# Nanobody mutants against a Bacillota acyl carrier protein

Target, acyl carrier protein from Bacillota: MSKVSETVFKCHTKLMKERGIERESCAELEVRRANGIDSLGIVNLILDIEEELNIDMDEYLPSIRKCKTIGEIVNIIENACA

Starting nanobody: EVQLVESGGGLVQAGDSLRLSCTASGRGVYLYGFAWFRQAPGKEREFVSVIILSDGYTDYADSVRGRFSISADSAKNTVYLQMNSLKPEDTAVYYCAVYTRFRDPEYGRLVRETHWGQGTQVTVSS

The predicted pose of the binder on its target:
């Protein structure tokens, strides 16, 4: 498991816990309000990931917003870090 | 050290419009985005709208979509909320939030922060 995937899952699990959702993140989870990811949730998720990985993801934001699963977000960020 | 000043609230009739503004000030403010929240008496604070400055992305809570519009003037560090077709259900204290992000020049680390305003009252009578 890559450092990127570990970070994304950690940040997403934290977001879900803050919203009262008792679930561990994984690549198959959908980007949905039921998984803690609404308009504000995606903003906070991205900012947490940027801080943890120390990267600027501004140019990837439109692509990230199109993702349907957490795994797709991981793939975009892995490519940005490559 | 970031200060937020909201203004534009007031008492209006159902169907009226109001425009809220919120200005961020402070040293070295690097703005990522703004959001508006509201809190009615006895209820939890709820999301209203967000704007991301890098690409102009906006979004809205379903309850206000089509009636409210968020915009920003980055040169003035100011966000606006245009509220049209106001309903009594929109009565609340409205808070702005600002998301800041900057790279620490000494250590090169990205630092994120969220700052909140003190709120402005909007009252819509029937």
């Amino acid at each position: 498991m890559s450092k990127v995937s570990e970070t994304v899952f950690k940040c997403h699990t934290k977001l879900m816990k803050e919203r009262g959702i008792e679930r561990e993140s994984c690549a198959e989870l959908e980007v949905r309000r039921a998984n803690g990811i609404d308009s504000l949730g995606i903003v906070n998720l991205i900012l947490d990931i940027e801080e943890e990985l120390n990267i600027d993801m501004d140019e990837y934001l439109p692509s990230i917003r199109k993702c349907k699963t957490i795994g797709e977000i991981v793939n975009i960020i892995e490519n940005a870090c490559a | 050290e970031v200060q937020l000043v909201e203004s534009g609230g007031g008492l209006v009739q159902a169907g009226d419009s109001l425009r809220l503004s919120c200005t961020a000030s402070g040293r070295g403010v690097y703005l990522y985005g703004f959001a508006w929240f509201r809190q009615a008496p006895g209820k939890e604070r709820e999301f209203v709208s967000v704007i991301i400055l890098s690409d102009g992305y906006t979004d809205y809570a379903d309850s206000v979509r089509g009636r409210f519009s968020i915009s920003a003037d980055s040169a003035k560090n100011t966000v606006y909320l245009q509220m049209n077709s106001l309903k009594p259900e929109d009565t609340a204290v409205y808070y702005c939030a600002v998301y800041t992000r900057f790279r620490d020049p000494e250590y090169g680390r990205l630092v994120r922060e969220t700052h909140w305003g003190q709120g402005t009252q909007v009252t819509v009578s029937s």

The site is mostly helical. A hydrophobic patch (target Leu40, Val43, Leu47, Leu61) is bordered by acidic residues (target Asp48, Glu50, Glu51, Asp56, Asp58) and by target Ser39, Asn54 and Arg65.

Numbering is sequential along each chain, rather than by an antibody scheme, and residues belong to the nanobody unless labelled as the target's. All structures and binding outcomes here are computed, not measured. The starting sequence is the first lead.

## 1. Y32F+V50A+G108N+L110D

Y32F+V50A+G108N+L110D is expected to weaken binding greatly. No reliable pose emerges. In the current lead, Leu110 in CDR3 rests against target Glu50, Asn54 and Ile55, so an aspartate there may be repelled, although the other replacements could contribute.

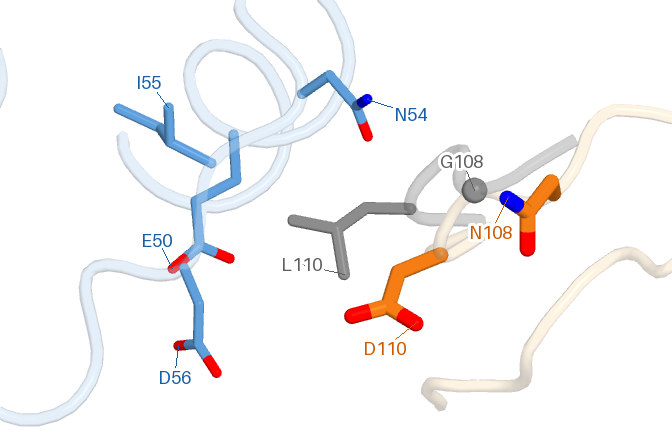
L110D and G108N near target Glu50, Asn54 and Ile55, with old side chains gray, new ones orange and target residues blue. Only one of the repeated predictions is pictured each time, with dashes for its possible hydrogen bonds; a bond that most other predictions lack is treated as absent in the text.

## 2. R101K

Predicted annotation for R101K: strongly affinity-enhancing. Lys101 in CDR3 keeps arginine's salt bridges to target Glu50, Asp56 and Asp58. Elsewhere, Tyr32 gains packing on target Val43 and Leu61, while Phe47 and Leu110 lose some. The slimmer cation may let the loops settle better, though the contacts do not fully explain the gain. This mutant becomes the current lead.

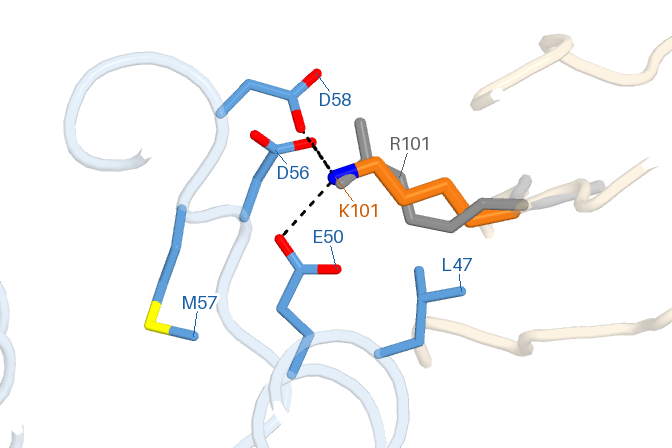
R101K beside target Glu50, Asp56 and Asp58.

## 3. Y57F+V111K

Relative to the current lead, Y57F+V111K makes the modelled interaction stronger. Phe57 in CDR2 trades a hydrogen bond to target Ser39 for packing and stays against target Arg65. Lys111, like the valine, only grazes target Glu51, but its charge may suit this acidic surface. Neither can be credited alone, and both carry forward.

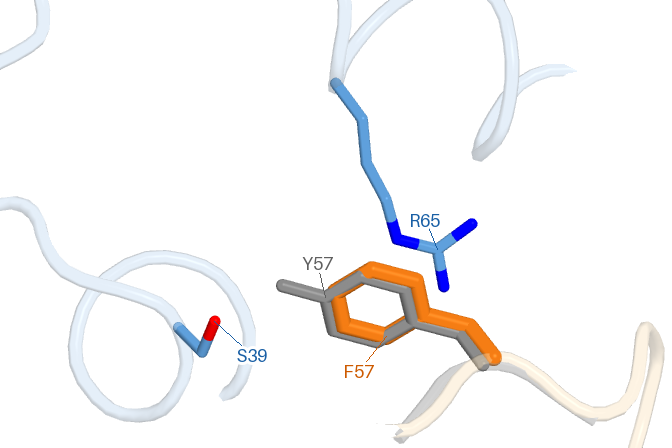
Y57F with target Ser39 and Arg65.

## 4. Y30P+S54I

In a word, the prediction for Y30P+S54I is worse. Proline in CDR1 gives up Tyr30's hydrogen bond and packing with target Asp58, which Ile54 touches as serine did. Tyr32 and Tyr99 also slip off target Val43. Losing the tyrosine is a plausible cause, but so is added bulk at 54.

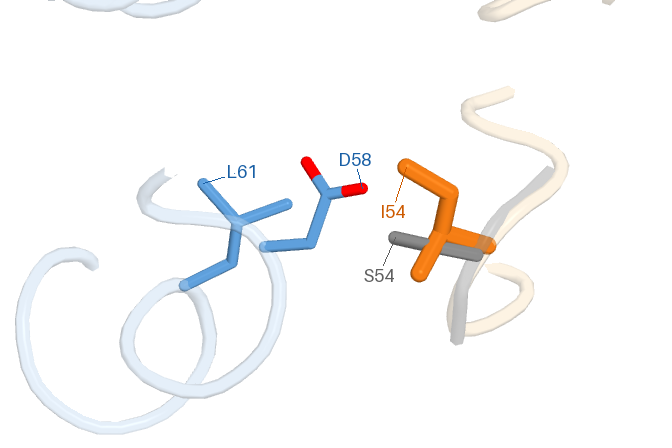
S54I near target Asp58 and Leu61.

## 5. L110I

Put simply, L110I is predicted to leave the nanobody sticking about as before. Ile110 keeps the backbone hydrogen bond to target Asn54 and extends its packing from target Glu50 to Glu51, Asn54, Ile55 and Asp56. A wider footprint brings no clear benefit, and the current lead stands.

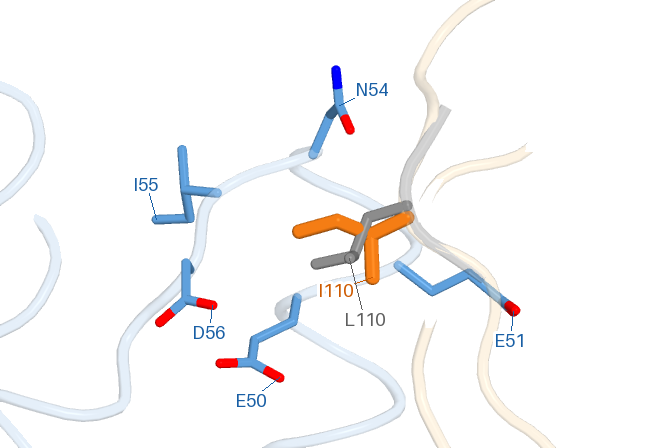
L110I against target Glu50, Glu51, Asn54, Ile55 and Asp56.

## 6. S54A

S54A is expected to leave binding essentially as is. Alanine in CDR2 sits against target Asp58 just as serine does, suggesting that the hydroxyl is dispensable. The replacement is not adopted here.

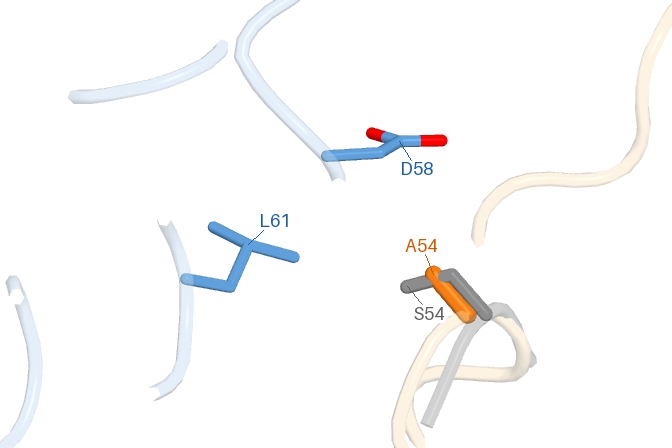
S54A near target Asp58 and Leu61.

## 7. I52R+D55Y+Y99D+K111F

Predicted annotation for I52R+D55Y+Y99D+K111F: strongly affinity-reducing. The mutant has no dependable pose. Charges replace Ile52 and Tyr99, which cover target Val43 and its hydrophobic neighbours, and Asp55's salt bridge to target Arg65 is removed. Any of these could be costly.

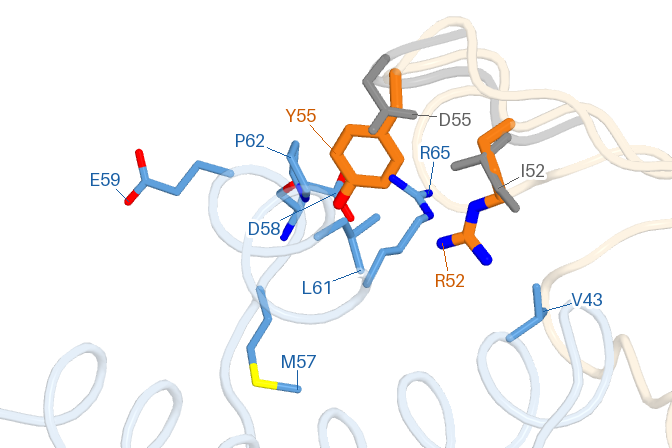
D55Y and I52R near target Val43, Leu61 and Arg65, with the mutant laid onto the earlier design's pose.

## 8. S54G+D59R+Y99N+K111R

Relative to the current lead, S54G+D59R+Y99N+K111R makes the computed interaction far weaker. The binding mode is uncertain. Asparagine is probably too small and polar to cover target Leu40, Val43 and Leu47 as Tyr99 does. Arginine also displaces Asp59, which hydrogen bonds to target Ser39.

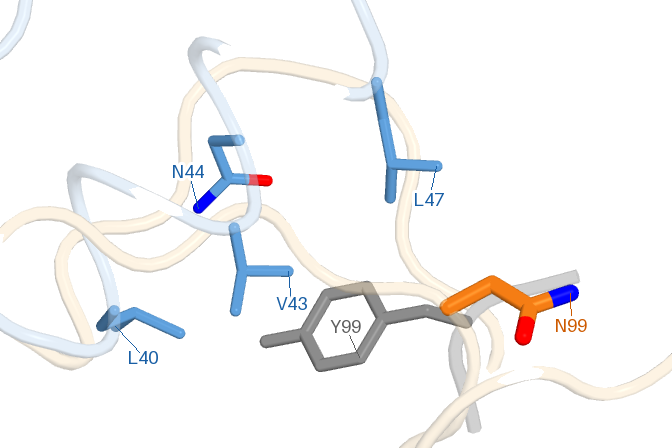
Y99N near target Leu40, Val43 and Leu47, with the mutant laid onto the earlier design's pose.

## 9. V50M+Y99K

Summed up in a word, V50M+Y99K is predicted to be worse. Met50 reaches target Ser39, which valine only skims. Lys99 still lies along target Val43 and Leu47, but both it and framework Phe47 lose target Leu40. Arg112 trades hydrogen bonds with target Asn44 for a salt bridge to target Glu51. Poorer coverage of the hydrophobic patch may explain the decline.

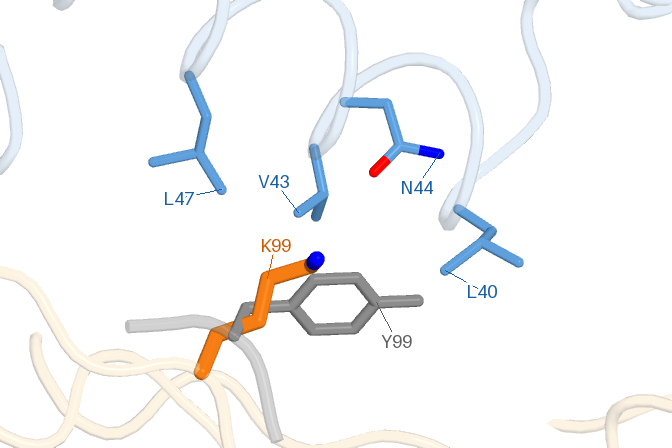
Y99K with target Leu40, Val43, Asn44 and Leu47.

## 10. Y99R+K101D+R109S+L110F

Put simply, Y99R+K101D+R109S+L110F is predicted to make the nanobody stick far less tightly. No trustworthy complex is obtained. K101D reverses the charge facing target Glu50, Asp56 and Asp58, a likely source of repulsion. The mutant also loses the Tyr99 ring and Arg109, which hydrogen bonds to the backbone of target Glu51.

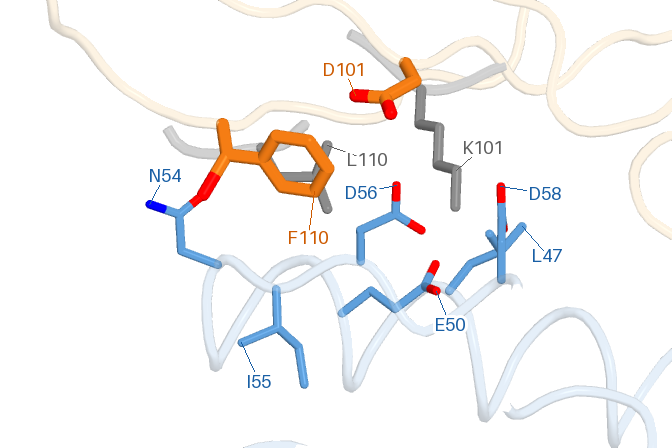
L110F and K101D near target Glu50, Asn54, Asp56 and Asp58.

## 11. Y30H+D55S+Y99L+R112K

Y30H+D55S+Y99L+R112K is expected to weaken binding sharply. His30 and Ser55 let go of target Asp58 and Arg65, respectively. Leu99 merely brushes target Val43, hinting that hydrophobicity without reach is insufficient. Lys112 keeps the salt bridge to target Asp48 but loses hydrogen bonds to target Asn44 and Glu51. The losses are too widespread to assign to one replacement.

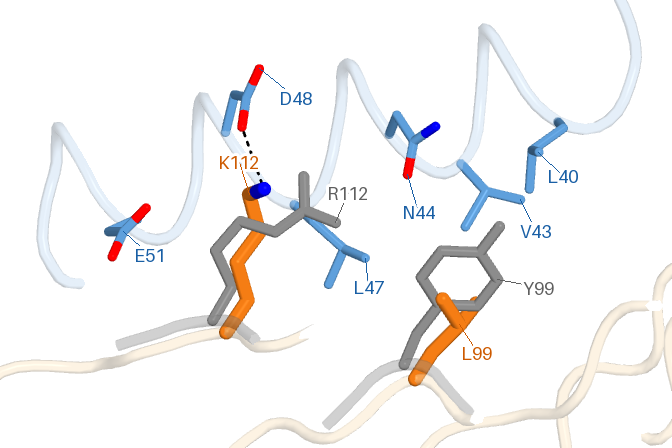
R112K and Y99L with target Val43, Asn44, Leu47, Asp48 and Glu51.

## 12. D59L

Predicted annotation for D59L: strongly affinity-reducing. Leucine in CDR2 still touches target Ser39 but cannot hydrogen bond to it. Further away, Tyr30 and Ser54 lose packing on target Asp58, and Tyr32 on target Val43. This lone replacement suggests that Asp59's polar contact helps position the whole nanobody.

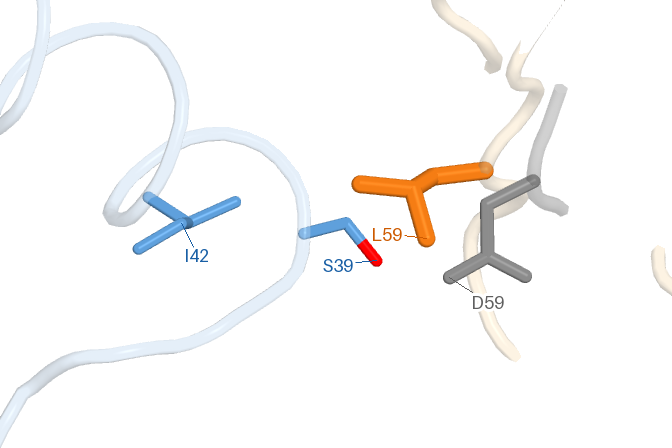
D59L beside target Ser39 and Ile42.

## 13. D55N+L110T

Relative to the current lead, D55N+L110T makes the predicted interaction much weaker. The mutant cannot be placed with confidence. Asparagine removes the charge paired with target Arg65, and threonine offers less nonpolar surface near target Glu50. Both changes look modest, and either could be responsible.

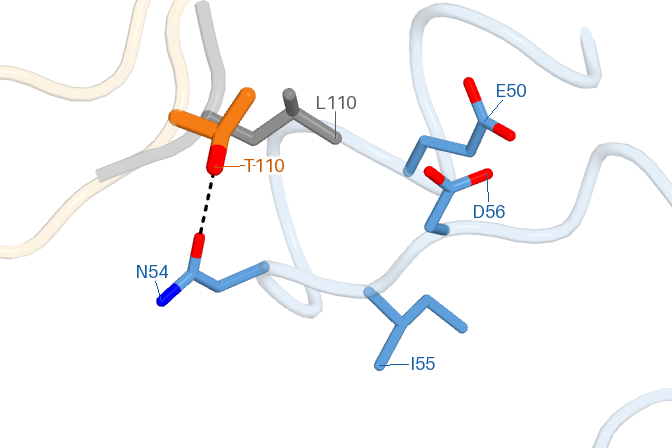
L110T near target Glu50, Asn54, Ile55 and Asp56.

## 14. S54A+Y99W+L110I+R112H

The one-word prediction for S54A+Y99W+L110I+R112H is better. Trp99 in CDR3 covers target Leu40, Val43 and Leu47 and adds a hydrogen bond to target Asn44, previously a partner of Arg112. His112 stays on target Leu47 and hydrogen bonds to target Asp48 and Glu51, giving up the salt bridge. Ala54 remains against target Asp58, and Ile110 packs along target Asn54, Ile55 and Asp56.

S54A and L110I are each neutral alone, which points toward Trp99, His112 or a combined effect. All four replacements enter the current lead.

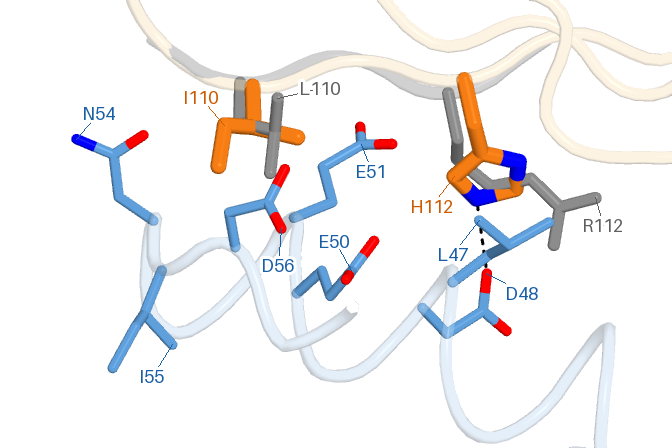
R112H and L110I with target Leu47, Asp48, Glu51, Asn54, Ile55 and Asp56.

## 15. I52V+F57R+D59L+K101Y

Put simply, I52V+F57R+D59L+K101Y is modelled as sticking much less tightly. No convincing pose is found. D59L is already damaging alone. In addition, tyrosine cannot form Lys101's salt bridges, and Arg57 would bring a like charge toward target Arg65.

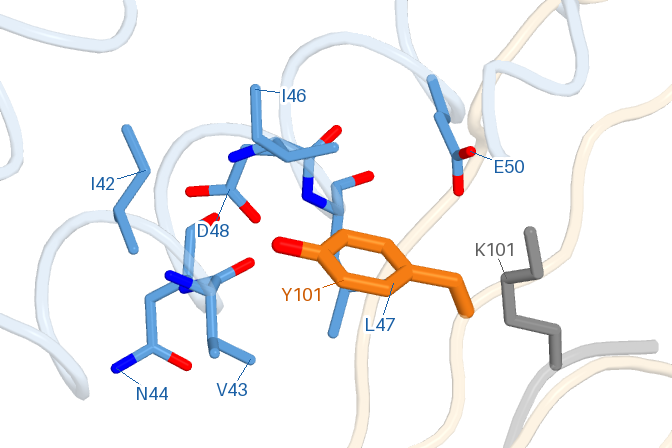
K101Y near target Ile46, Leu47 and Glu50, with the mutant laid onto the earlier design's pose.

## 16. Y32D+G108S

Y32D+G108S is expected to weaken binding. Tyr32 in CDR1 lies across target Val43, Leu47 and Leu61, whereas aspartate abandons that packing and sits near the like charges of target Glu50 and Asp58. Trp99 also loses its hydrogen bond to target Asn44. Ser108, like glycine, hardly meets target Asn54, so Y32D is the likelier cause.

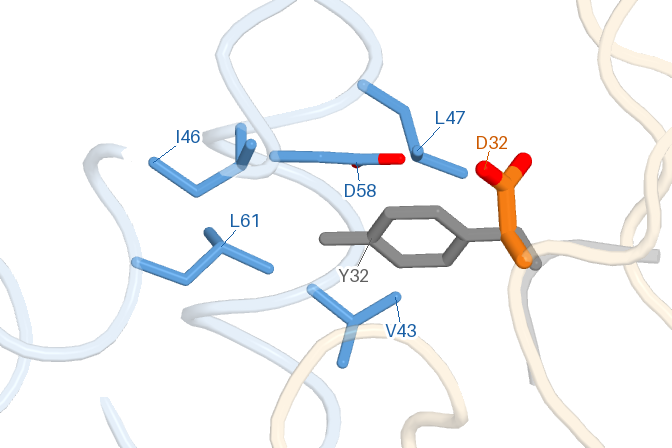
Y32D among target Val43, Leu47, Asp58 and Leu61.

## 17. I52V+A54L

Predicted annotation for I52V+A54L: affinity-reducing. The shorter Val52 in CDR2 makes only glancing contact with target Val43, where isoleucine packs. Leu54 gains no partner beyond target Asp58, and Asp55 loses target Pro62. Looser packing at 52 or crowding at 54 could account for this.

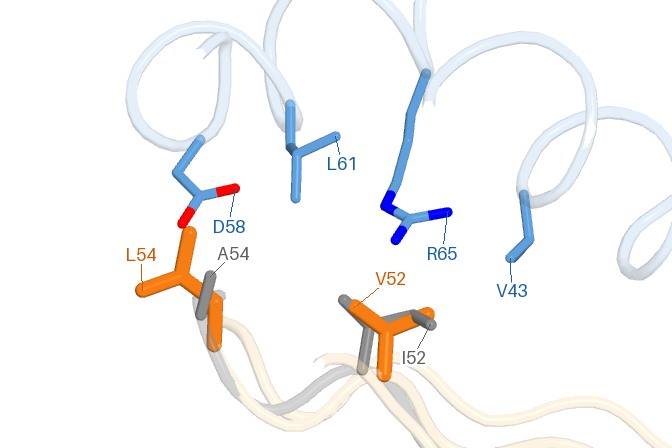
I52V and A54L near target Val43, Asp58, Leu61 and Arg65.

## 18. Y30R+Y32N+D55F+K101S

Relative to the current lead, Y30R+Y32N+D55F+K101S makes the modelled interaction far weaker. Arg30 forms salt bridges to target Glu50 and Asp58, but Ser101 gives up lysine's ionic contacts and Asn32 leaves the hydrophobic patch. Phe55 packs on target Ile42, Leu61 and Arg65 at the cost of its salt bridge. The new contacts apparently cannot offset the lost ones.

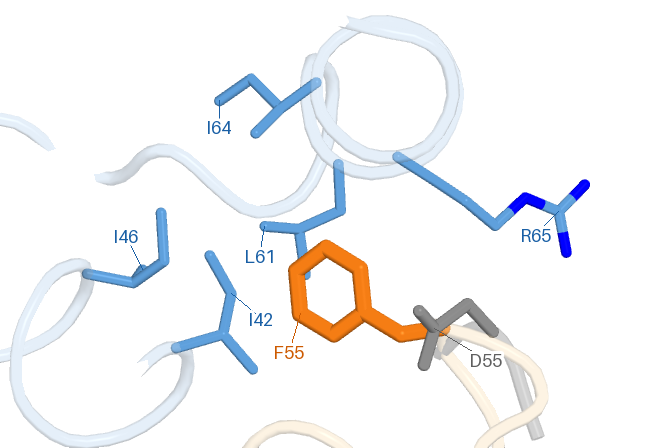
D55F near target Ile42, Leu61 and Arg65, with the old binder laid onto the new pose.

## 19. Y30R+F57D

In a word, Y30R+F57D is predicted to be worse. Arg30 forms salt bridges to target Asp56 and Asp58, replacing tyrosine's hydrogen bond and packing, and Asp57 pairs with target Arg65. These favorable-looking contacts do not explain the result. Exposed ion pairs may fail to repay desolvation and the loss of the aromatic rings.

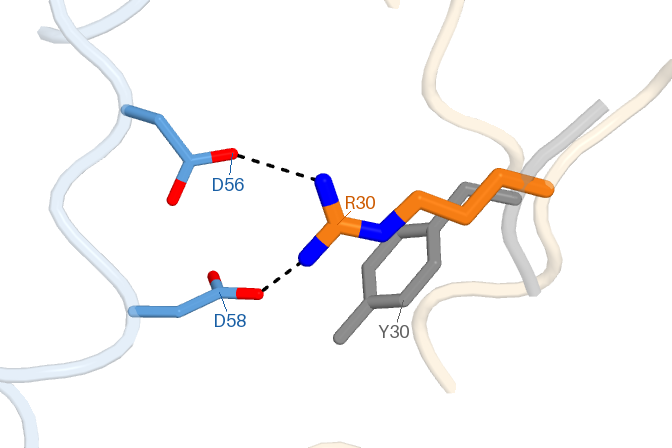
Y30R beside target Asp56 and Asp58.

## Final design and what the target favors

The best design is mutant 14, which carries S54A+Y57F+Y99W+R101K+L110I+V111K+R112H. It is predicted to bind far better than the start, with a confidently modelled interface.

Final sequence: EVQLVESGGGLVQAGDSLRLSCTASGRGVYLYGFAWFRQAPGKEREFVSVIILADGFTDYADSVRGRFSISADSAKNTVYLQMNSLKPEDTAVYYCAVWTKFRDPEYGRIKHETHWGQGTQVTVSS

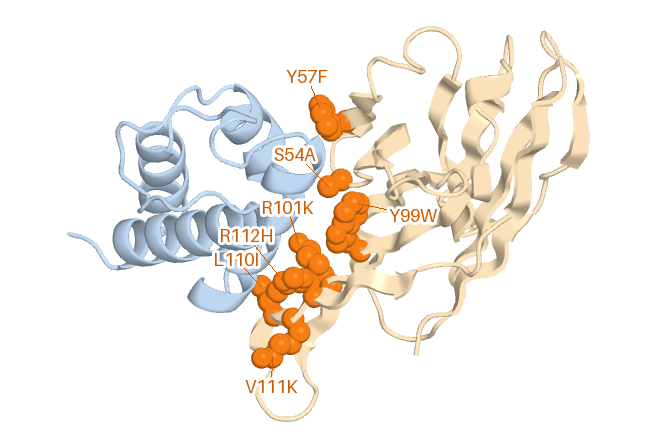
The final complex, with the target pale blue, the nanobody pale orange and side chains that differ from the start as orange spheres.

The predictions favor broad nonpolar cover for target Leu40, Val43, Leu47 and Leu61: aromatics at 32 and 99, supported by Ile52 and framework Phe37 and Phe47. Every mutant with a charged or smaller residue at 32, 52 or 99 fares worse, though always alongside other replacements.

Around that patch, the clearest preferences, each tested alone, are lysine over arginine at 101, facing target Glu50, Asp56 and Asp58, and aspartate over leucine at 59, hydrogen bonding to target Ser39. Combined mutants also support Asp55 and Phe57 against target Arg65, Tyr30 against target Asp58, and a hydrogen-bonding residue at 112 for target Asp48 and Glu51. Position 110 accepts leucine or isoleucine, and 54 accepts serine or alanine.

The predictions discourage placing acids near the target's acidic border, adding bulk at 54, and trading aromatic packing for extra salt bridges.